Target, a bacterial DUF4160 domain-containing protein: MPTLRIDGYKFRFYSSDQLEPQHVHVLRDKNVAKIWLRPVSVQYNRGYRSEELNAILRLTRENQAVLLEAWYGYFSK

Starting antibody Fv: VH: EVQLVESGGGVVQPGGSLRLSCVASGFTFSSSAMNWVRQAPGKGLEWVAFVKADGSLKYYAESVRGRFTISRDDSKNTVFLQMDSLRPEDTAIYYCAKEDGDEYLGVSNEVLDHWGQGTLVTVSS VL: QSALTQPASVSGSPGQSITISCTGTTSEVRSLDYLSWYQQHPGKAPKAIIFDASNRPSGISNRFSGSKFGNTASLTISGLQAEDEADYYCAADAGSQPWLFGGGTKVTVL

Here is the predicted structure of the unmutated complex.
């Protein structure tokens, strides 16, 4: 599964999450956020401060179409 | 058809400097993240440095942070490793490796799919 | 110490199957989805043989297979041949750096 690298963040999927609603994990250093893609919203945040998390949400909205295409391309075979 | 050719290795005294080059061909260099990986004689592989395809993001192994600088020049299809303050433990074959993916879209497949043949760096008195 | 632990050596006879393990720490269990395997013959550059834990690059024999269970990835070589004698490395993302290699496993064909 490909990883998107945007502004120093990794946007990742995990194979164990196939049965969940469309989402992405956003990683930087030891921080991780789980972001739903329909609609874009935070499900889980470990380590990001509120201002940085808002920036992550903005990046996720800006790249939502690519992230959804990647989700469907790798999970909905 | 993908080729990566390293050069710039040699023998240098501790505290010295070397600049490694890796010239790429057979793929769209500007869309690929590039890495340096080293291997000390008789030892395993050790990742050294990473540069994103657009040059905006660089990472270094803790063992080289502050001493090594990775850079790229897309007009020359070349990635560089500037090595300063060299130590005997930096003695290794240095490989250039490309990541698979299209970083114009910011995508990486998380595999080093092509490697050069390596260039030897020896740091000794 | 490496967060990816491999046995130092594994041996087998021609035609047999062997398995090389790569065990991550608890913090790296989820990153095993992106684990890759590399083969290196003496004096040669490494070559990718598995990515995303179980996918083979084009041109890699289906005698090589990858899997994962828990925090352990495995490389299996079936139908072992003399040319499989080489060093094998696993690699994965280690948080603050994009690549971390295991210590390597020497495969000997008896």
């Amino acid at each position: 599964m490909p990883t998107l690298r945007i502004d120093g963040y990794k946007f990742r999927f995990y194979s164990s999450d196939q049965l969940e609603p469309q989402h992405v994990h956003v990683l930087r250093d030891k921080n991780v956020a789980k972001i739903w893609l329909r609609p874009v919203s935070v499900q889980y945040n470990r380590g990001y401060r509120s201002e940085e998390l808002n920036a992550i949400l903005r990046l996720t909205r800006e790249n939502q179409a690519v992230l959804l295409e990647a989700w469907y391309g790798y999970f909905s075979k | 058809e993908v080729q990566l050719v390293e050069s710039g290795g040699g023998v240098v005294q501790p505290g010295g400097s070397l600049r490694l080059s890796c010239v790429a061909s057979g793929f769209t260099f500007s869309s690929s993240a590039m890495n340096w990986v080293r291997q000390a004689p008789g030892k395993g592989l050790e990742w050294v440095a990473f540069v994103k395809a657009d040059g905006s993001l660089k990472y270094y192994a803790e063992s080289v942070r502050g001493r090594f600088t990775i850079s790229r020049d897309d007009s020359k299809n070349t990635v560089f490793l500037q090595m300063d303050s060299l130590r005997p433990e930096d003695t290794a074959i240095y490989y250039c490796a490309k990541e698979d993916g299209d970083e114009y879209l910011g995508v990486s497949n998380e595999v080093l799919d092509h490697w050069g043949q390596g260039t030897l760096v020896t740091v000794s008195s | 110490q490496s967060a990816l632990t491999q046995p130092a050596s594994v041996s087998g006879s021609p035609g047999q199957s062997i398995t090389i393990s790569c065990t991550g720490t608890t913090s790296e269990v989820r990153s095993l989805d992106y684990l890759s395997w590399y083969q290196q013959h003496p004096g040669k550059a490494p070559k990718a043989i598995i990515f995303d834990a179980s996918n083979r690059p084009s041109g890699i024999s289906n005698r090589f297979s990858g899997s994962k269970f828990g925090n352990t990835a495995s490389l299996t070589i079936s139908g072992l041949q003399a040319e499989d004698e080489a060093d094998y490395y696993c690699a994965a993302d280690a948080g603050s750096q994009p690549w971390l290699f295991g210590g390597g496993t020497k495969v000997t064909v008896l």

The site centres on the target's N-terminal stretch and a positively charged strand surface bearing Arg5, Lys10 and Arg12. Loops carrying Tyr14, Asp29 and Lys30 lie around it, along with a helix that includes Val66, Ala70 and Tyr74. Residues are numbered sequentially along each chain, not by an antibody scheme. All structures and binding effects here are computed predictions, not measurements.

## Variant 1: light-chain 31 and 95

Q: Light-chain Ser31 in CDR-L1 grazes target Tyr14, and Gly95 in CDR-L3 grazes target Asp29. Might the p.Ser31Asp, p.Gly95Tyr variant be expected to bind more poorly than the starting design?

A: No, it is predicted to bind far better and becomes the running best. Light-chain Asp31 forms a salt bridge with target Arg12 and a hydrogen bond with Tyr14, while light-chain Tyr95 packs against target Asp29 and Lys30. Charge pairing and added surface probably outweigh a few contacts lost elsewhere, though the credit cannot be divided.

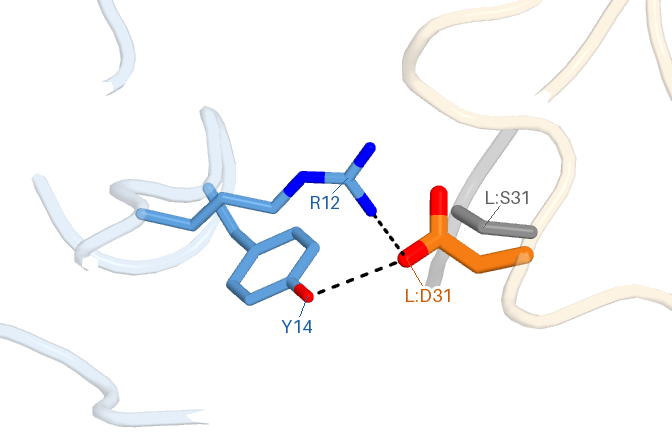
Light-chain p.Ser31Asp beside target Arg12 and Tyr14, with the old side chain gray, the new one orange and target residues blue. Here and below, any dashes link polar atoms that lie close in one sampled model; the text follows the consensus of the predictions, so the two can differ.

## Variant 2: light-chain 31 and 34

Q: Light-chain Asp31 engages target Arg12 and Tyr14. Its neighbour Tyr34 packs against target Met1, Arg12 and Tyr14 and hydrogen-bonds to the Phe13 backbone. Would dropping p.Asp31Arg with p.Tyr34Trp from the panel mean missing a better predicted binder?

A: No, drop it; predicted binding declines steeply. The model cannot place this variant reliably, so its contacts are unknown. Arginine may repel target Arg12, and tryptophan may be too bulky.

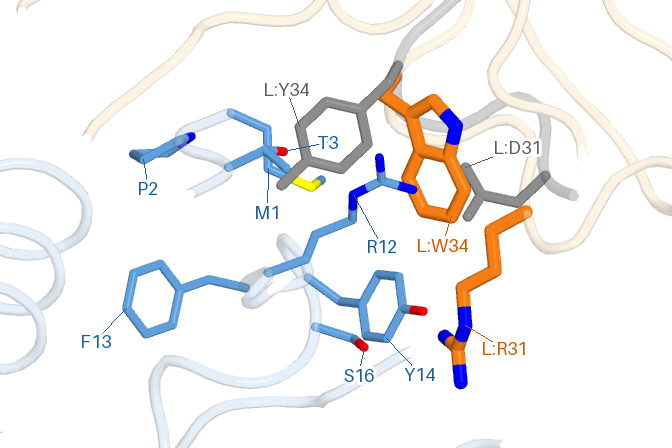
Light-chain p.Tyr34Trp and p.Asp31Arg near target Met1, Arg12, Phe13 and Tyr14.

## Variant 3: heavy-chain 57 and light-chain 55

Q: Heavy-chain Leu57 in CDR-H2 rests against target Arg5 and Asp7, while light-chain Asn55 in CDR-L2 has no lasting contact. Could p.Leu57Glu with p.Asn55Lys give a tighter modelled hold?

A: Yes, a tighter hold is predicted, and both join the running best. Heavy-chain Glu57 hydrogen-bonds to the backbone of target Asp7 and Gly8, and light-chain Lys55 reaches target Tyr74 with another hydrogen bond. These long polar side chains seem to add anchors at the site's edges.

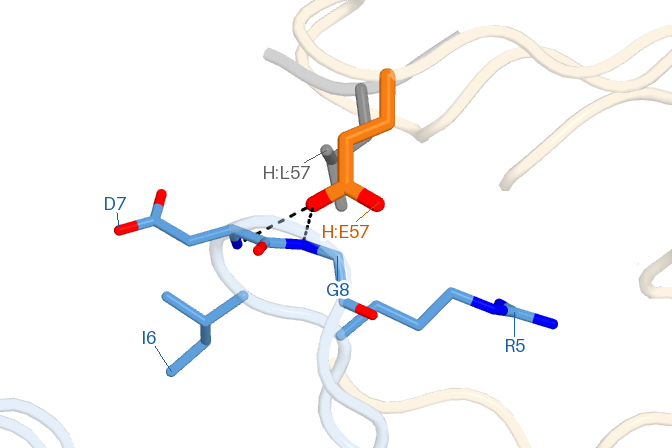
Heavy-chain p.Leu57Glu beside target Arg5, Asp7 and Gly8.

## Variant 4: heavy-chain 33

Q: Heavy-chain Ala33 in CDR-H1 makes no consistent target contact. Does p.Ala33Gly leave predicted binding better or worse than the running best?

A: Neither; it looks about equal, so alanine stays. Glycine makes no consistent contact either, and elsewhere one hydrogen bond to the target backbone replaces another. The methyl group apparently contributes little.

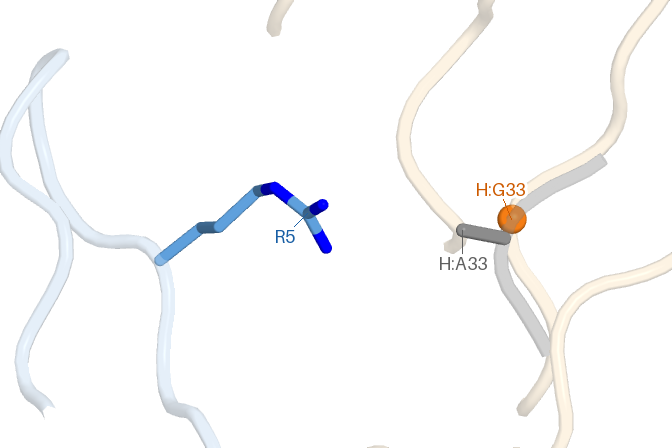
Heavy-chain p.Ala33Gly near target Arg5.

## Variant 5: heavy-chain 99 and light-chain 95

Q: Heavy-chain Glu99 in CDR-H3, initially paired with target Arg5, has no stable contact at this stage. Light-chain Tyr95 lies against target Asp29 and Lys30. Might the p.Glu99Asp, p.Tyr95Leu variant be expected to bind more poorly?

A: Yes, much poorer binding is expected. Heavy-chain Asp99 only brushes target Arg5. Light-chain Leu95 keeps tyrosine's partners, but three light-chain links vanish: Ser27 to target Lys30, Asp31 to target Arg12, and Lys55 to target Tyr74. The smaller side chains may let the light chain shift.

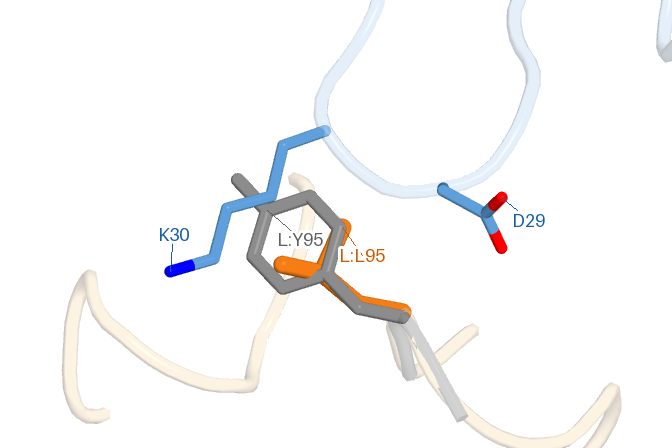
Light-chain p.Tyr95Leu beside target Asp29 and Lys30.

## Variant 6: heavy-chain 33

Q: Heavy-chain Ala33 still sits clear of the target. Would leaving out p.Ala33Pro mean missing a better predicted binder?

A: No, modelled binding is about the same, and the running best stands. Proline grazes target Arg5, while light-chain Tyr34 loses a hydrogen bond to the target Pro2 backbone. Tolerating both flexible glycine and rigid proline suggests a peripheral position.

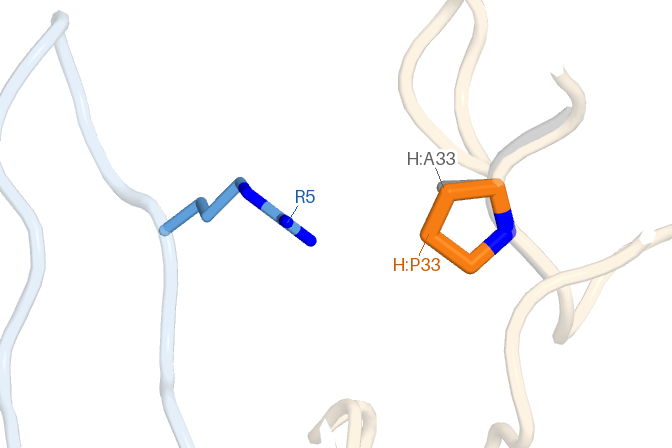
Heavy-chain p.Ala33Pro near target Arg5.

## Variant 7: heavy-chain 57 and light-chain 55

Q: Heavy-chain Glu57 bonds to the target backbone at Asp7 and Gly8, and light-chain Lys55 to target Tyr74. Could p.Glu57Asn with p.Lys55Arg tighten the modelled hold?

A: No, a looser hold is predicted. Heavy-chain Asn57 just skims target Gly8, and light-chain Arg55 skims target Met1 and Tyr74. Both positions lose their hydrogen bonds, so reach and shape probably matter beyond simple polarity.

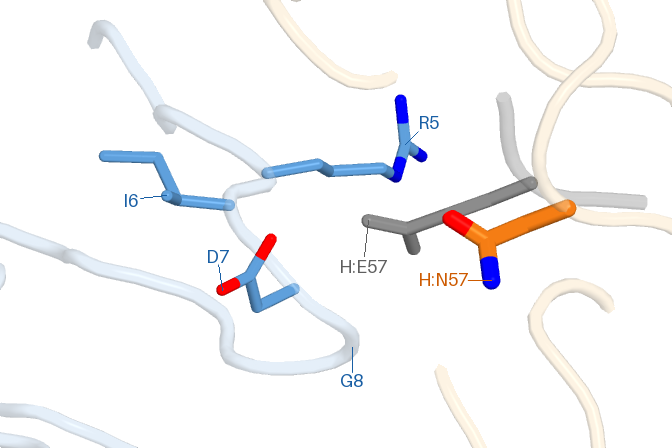
Heavy-chain p.Glu57Asn beside target Asp7 and Gly8.

## Variant 8: light-chain 34 and 95

Q: Light-chain Tyr34 contacts target Met1, Arg12 and Tyr14 and bonds to the backbone of Pro2 and Phe13. Light-chain Tyr95 covers target Asp29 and Lys30. Is predicted binding better or worse with p.Tyr34Asp and p.Tyr95Lys?

A: Far worse, and no trustworthy docked arrangement emerges. Charges that look complementary to target Arg12 and Asp29 apparently cannot replace two aromatic rings.

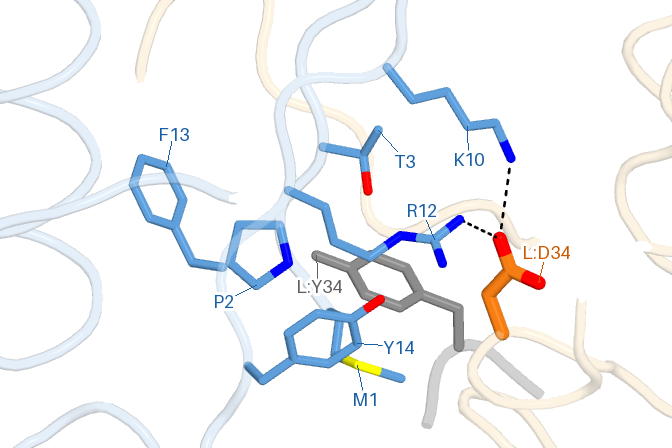
Light-chain p.Tyr34Asp near target Met1, Pro2, Arg12, Phe13 and Tyr14.

## Variant 9: light-chain 31 and 95

Q: Light-chain Asp31 holds target Arg12 and Tyr14, and light-chain Tyr95 meets target Asp29 and Lys30. Might the p.Asp31Ser, p.Tyr95Ile variant be expected to bind more poorly?

A: Yes, poorer binding is expected. The restored serine touches target Tyr14 but forms neither salt bridge nor hydrogen bond. Isoleucine keeps tyrosine's partners, yet light-chain Ser27 and Lys55 lose their hydrogen bonds. A few new contacts elsewhere seem not to compensate.

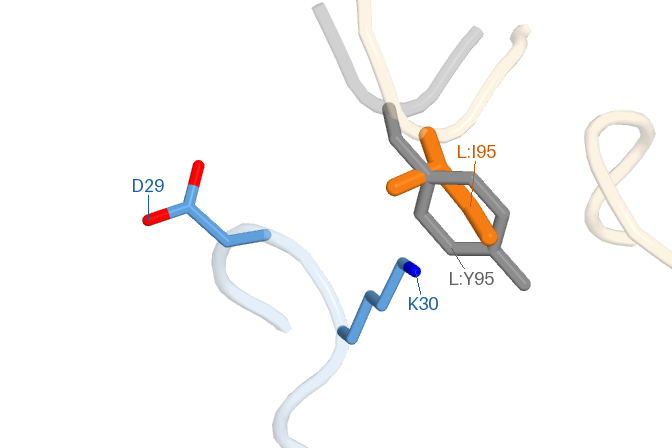
Light-chain p.Tyr95Ile beside target Asp29 and Lys30.

## Variant 10: light-chain 95

Q: Light-chain Tyr95 packs against target Asp29 and Lys30. Would dropping the single substitution p.Tyr95Gln mean missing a better predicted binder?

A: No, predicted binding falls sharply, and this time position 95 alone is responsible. Glutamine touches the same residues, but light-chain Ser27 loses its backbone hydrogen bond to target Lys30, as it does with leucine and isoleucine. The broad ring may steady this target loop, though the contacts do not fully explain so large a drop.

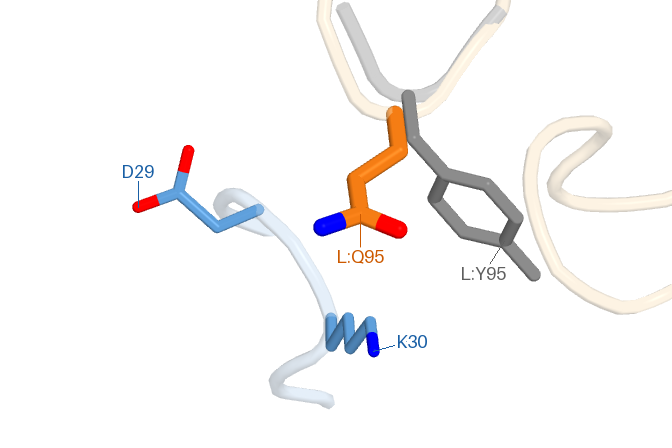
Light-chain p.Tyr95Gln beside target Asp29 and Lys30.

## Variant 11: heavy-chain 107

Q: Heavy-chain Val107 in CDR-H3 nestles against target Pro2, Thr3 and Leu4. Could p.Val107Thr give a tighter modelled hold?

A: Yes, the predicted hold is tighter, and this becomes the running best. Threonine touches the same residues, so the contacts do not explain the gain. It keeps valine's branched shape, and its hydroxyl may suit a partly exposed spot.

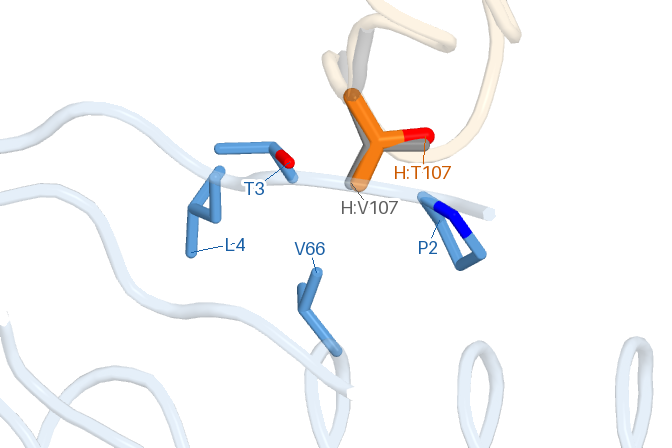
Heavy-chain p.Val107Thr beside target Pro2, Thr3 and Leu4.

## Variant 12: heavy-chain 52

Q: Heavy-chain Lys52 in CDR-H2 lies along target Arg5 and hydrogen-bonds to its backbone. Does p.Lys52Gln make predicted binding better or worse?

A: Neither; it looks about equal, and lysine stays. Glutamine preserves both interactions, suggesting that a long hydrogen-bond donor suffices, charged or not.

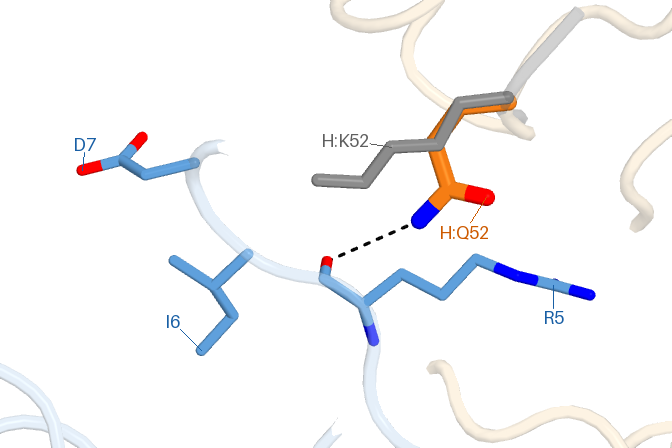
Heavy-chain p.Lys52Gln beside target Arg5.

## Variant 13: heavy-chain 110

Q: Heavy-chain Glu110 in CDR-H3 hydrogen-bonds to target Thr3 and forms salt bridges with Arg5, Lys10 and Arg12. Might p.Glu110Asp be expected to bind more poorly?

A: Yes, poorer binding is expected. Aspartate keeps only target Thr3 and Arg12, and heavy-chain Glu99 loses the salt bridge it has regained with target Arg5. One methylene shorter, the side chain probably cannot span the basic cluster.

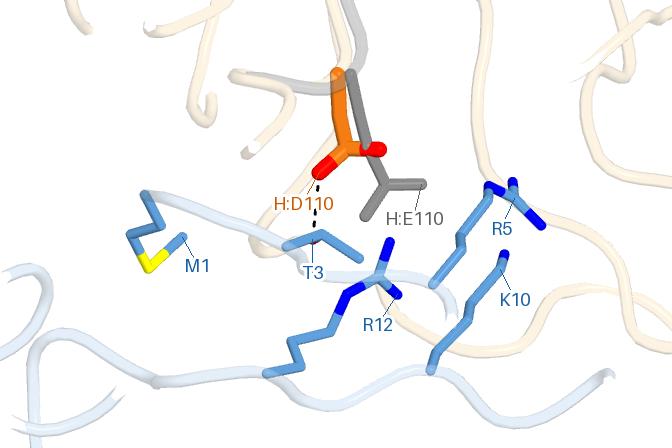
Heavy-chain p.Glu110Asp among target Thr3, Arg5, Lys10 and Arg12.

## Variant 14: heavy-chain 104 and light-chain 34

Q: Heavy-chain Tyr104 in CDR-H3 brushes target Glu69. Light-chain Tyr34 packs against target Met1, Arg12 and Tyr14 and bonds to Thr3 and the Phe13 backbone. Would skipping p.Tyr104Leu with p.Tyr34Gln mean missing a better predicted binder?

A: No, predicted binding is far weaker. Heavy-chain Leu104 has no lasting contact, and light-chain Gln34 merely grazes target Met1 and Arg12. Position 34 gives up much more and is the likelier cause, although it is not tested alone.

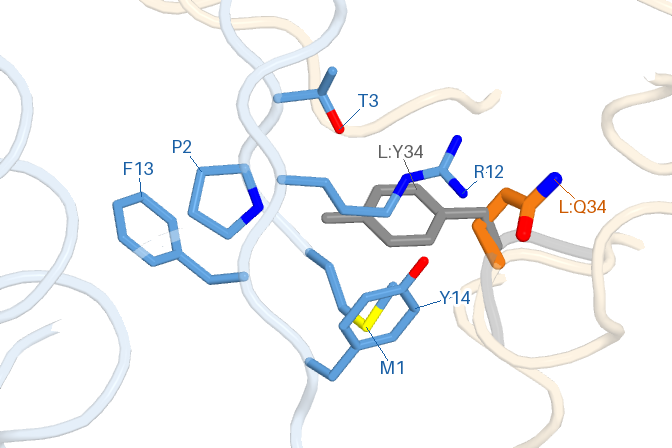
Light-chain p.Tyr34Gln near target Met1, Thr3, Arg12, Phe13 and Tyr14.

## Variant 15: heavy-chain 107 and light-chain 30

Q: Heavy-chain Thr107 touches target Pro2, Thr3 and Leu4. Light-chain Arg30 in CDR-L1 contacts target Leu27 and the Asp29 backbone, and sits near like-charged Arg12. Could p.Thr107Phe with p.Arg30His tighten the modelled hold?

A: No, the predicted hold loosens. Phenylalanine additionally reaches target Val66, Leu67 and Ala70, while histidine removes the like-charge pairing and adds target Lys30. However, heavy-chain Glu99 and Glu110 both lose target Arg5, and heavy-chain Leu105 leaves target Ala70. The bulky ring may displace CDR-H3, trading salt bridges for packing.

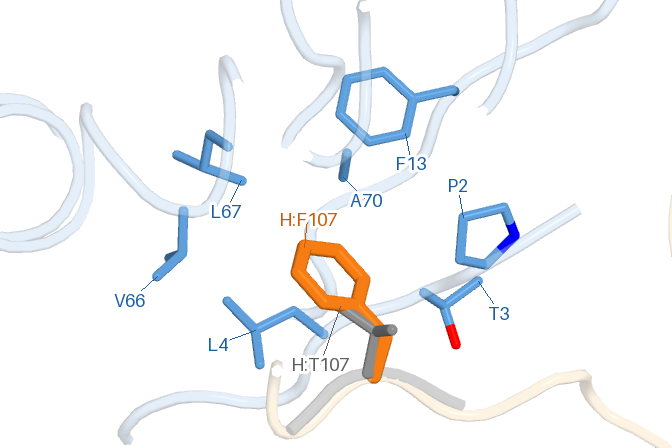
Heavy-chain p.Thr107Phe among target Pro2, Thr3, Leu4, Val66, Leu67 and Ala70.

## Variant 16: light-chain 52

Q: Light-chain Asp52 in CDR-L2 touches target Met1 and hydrogen-bonds to its backbone. Does p.Asp52Leu leave predicted binding better or worse than the running best?

A: Worse. Leucine still packs against target Met1 but cannot make that bond, and light-chain Lys55 lets go of target Tyr74. Heavy-chain Tyr104 gains packing against target Glu69, apparently too little to compensate. An acid probably suits the target's amino terminus better.

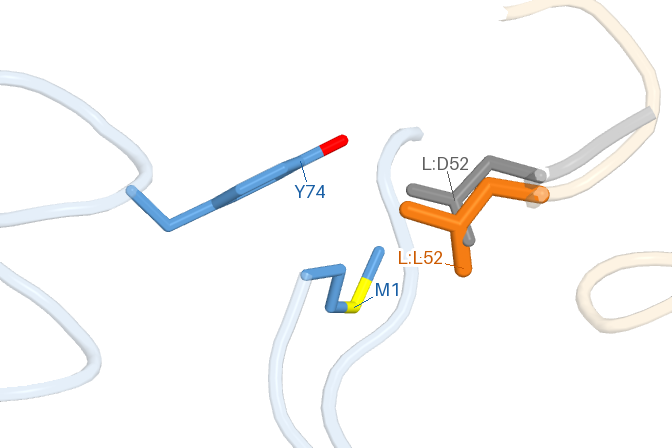
Light-chain p.Asp52Leu near target Met1 and Tyr74.

## The overall best

Variant 11 is the overall best, with a confidently modelled interface and far better predicted binding than the start. It carries heavy-chain p.Leu57Glu and p.Val107Thr, plus light-chain p.Ser31Asp, p.Asn55Lys and p.Gly95Tyr.

Final sequence: VH: EVQLVESGGGVVQPGGSLRLSCVASGFTFSSSAMNWVRQAPGKGLEWVAFVKADGSEKYYAESVRGRFTISRDDSKNTVFLQMDSLRPEDTAIYYCAKEDGDEYLGTSNEVLDHWGQGTLVTVSS VL: QSALTQPASVSGSPGQSITISCTGTTSEVRDLDYLSWYQQHPGKAPKAIIFDASKRPSGISNRFSGSKFGNTASLTISGLQAEDEADYYCAADAYSQPWLFGGGTKVTVL

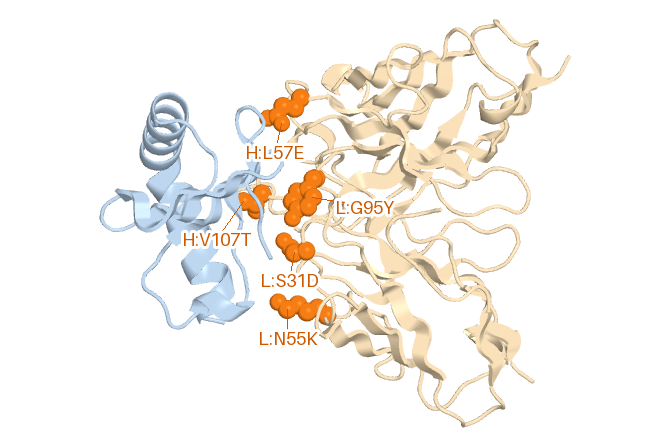
The final complex, with the target pale blue, the binder pale orange and side chains that differ from the start as orange spheres.

## What this target wants

The predictions favor acids facing target Arg5, Lys10 and Arg12: heavy-chain Glu99 and Glu110, and light-chain Asp31 and Asp93. Glutamate's full length matters at heavy-chain 110. They also favor tyrosine at light-chain 95, against target Lys30, and at light-chain 34, among target Met1, Arg12 and Tyr14, though the latter is only ever changed in pairs.

Around the edges, the models prefer hydrogen bonds from heavy-chain Glu57 and light-chain Asp52 and Lys55, with a compact threonine at heavy-chain 107. Heavy-chain 33 and 52 tolerate the substitutions tried. The predictions argue against shortening the acids, replacing either light-chain tyrosine, or adding hydrophobic contact at the expense of salt bridges and hydrogen bonds.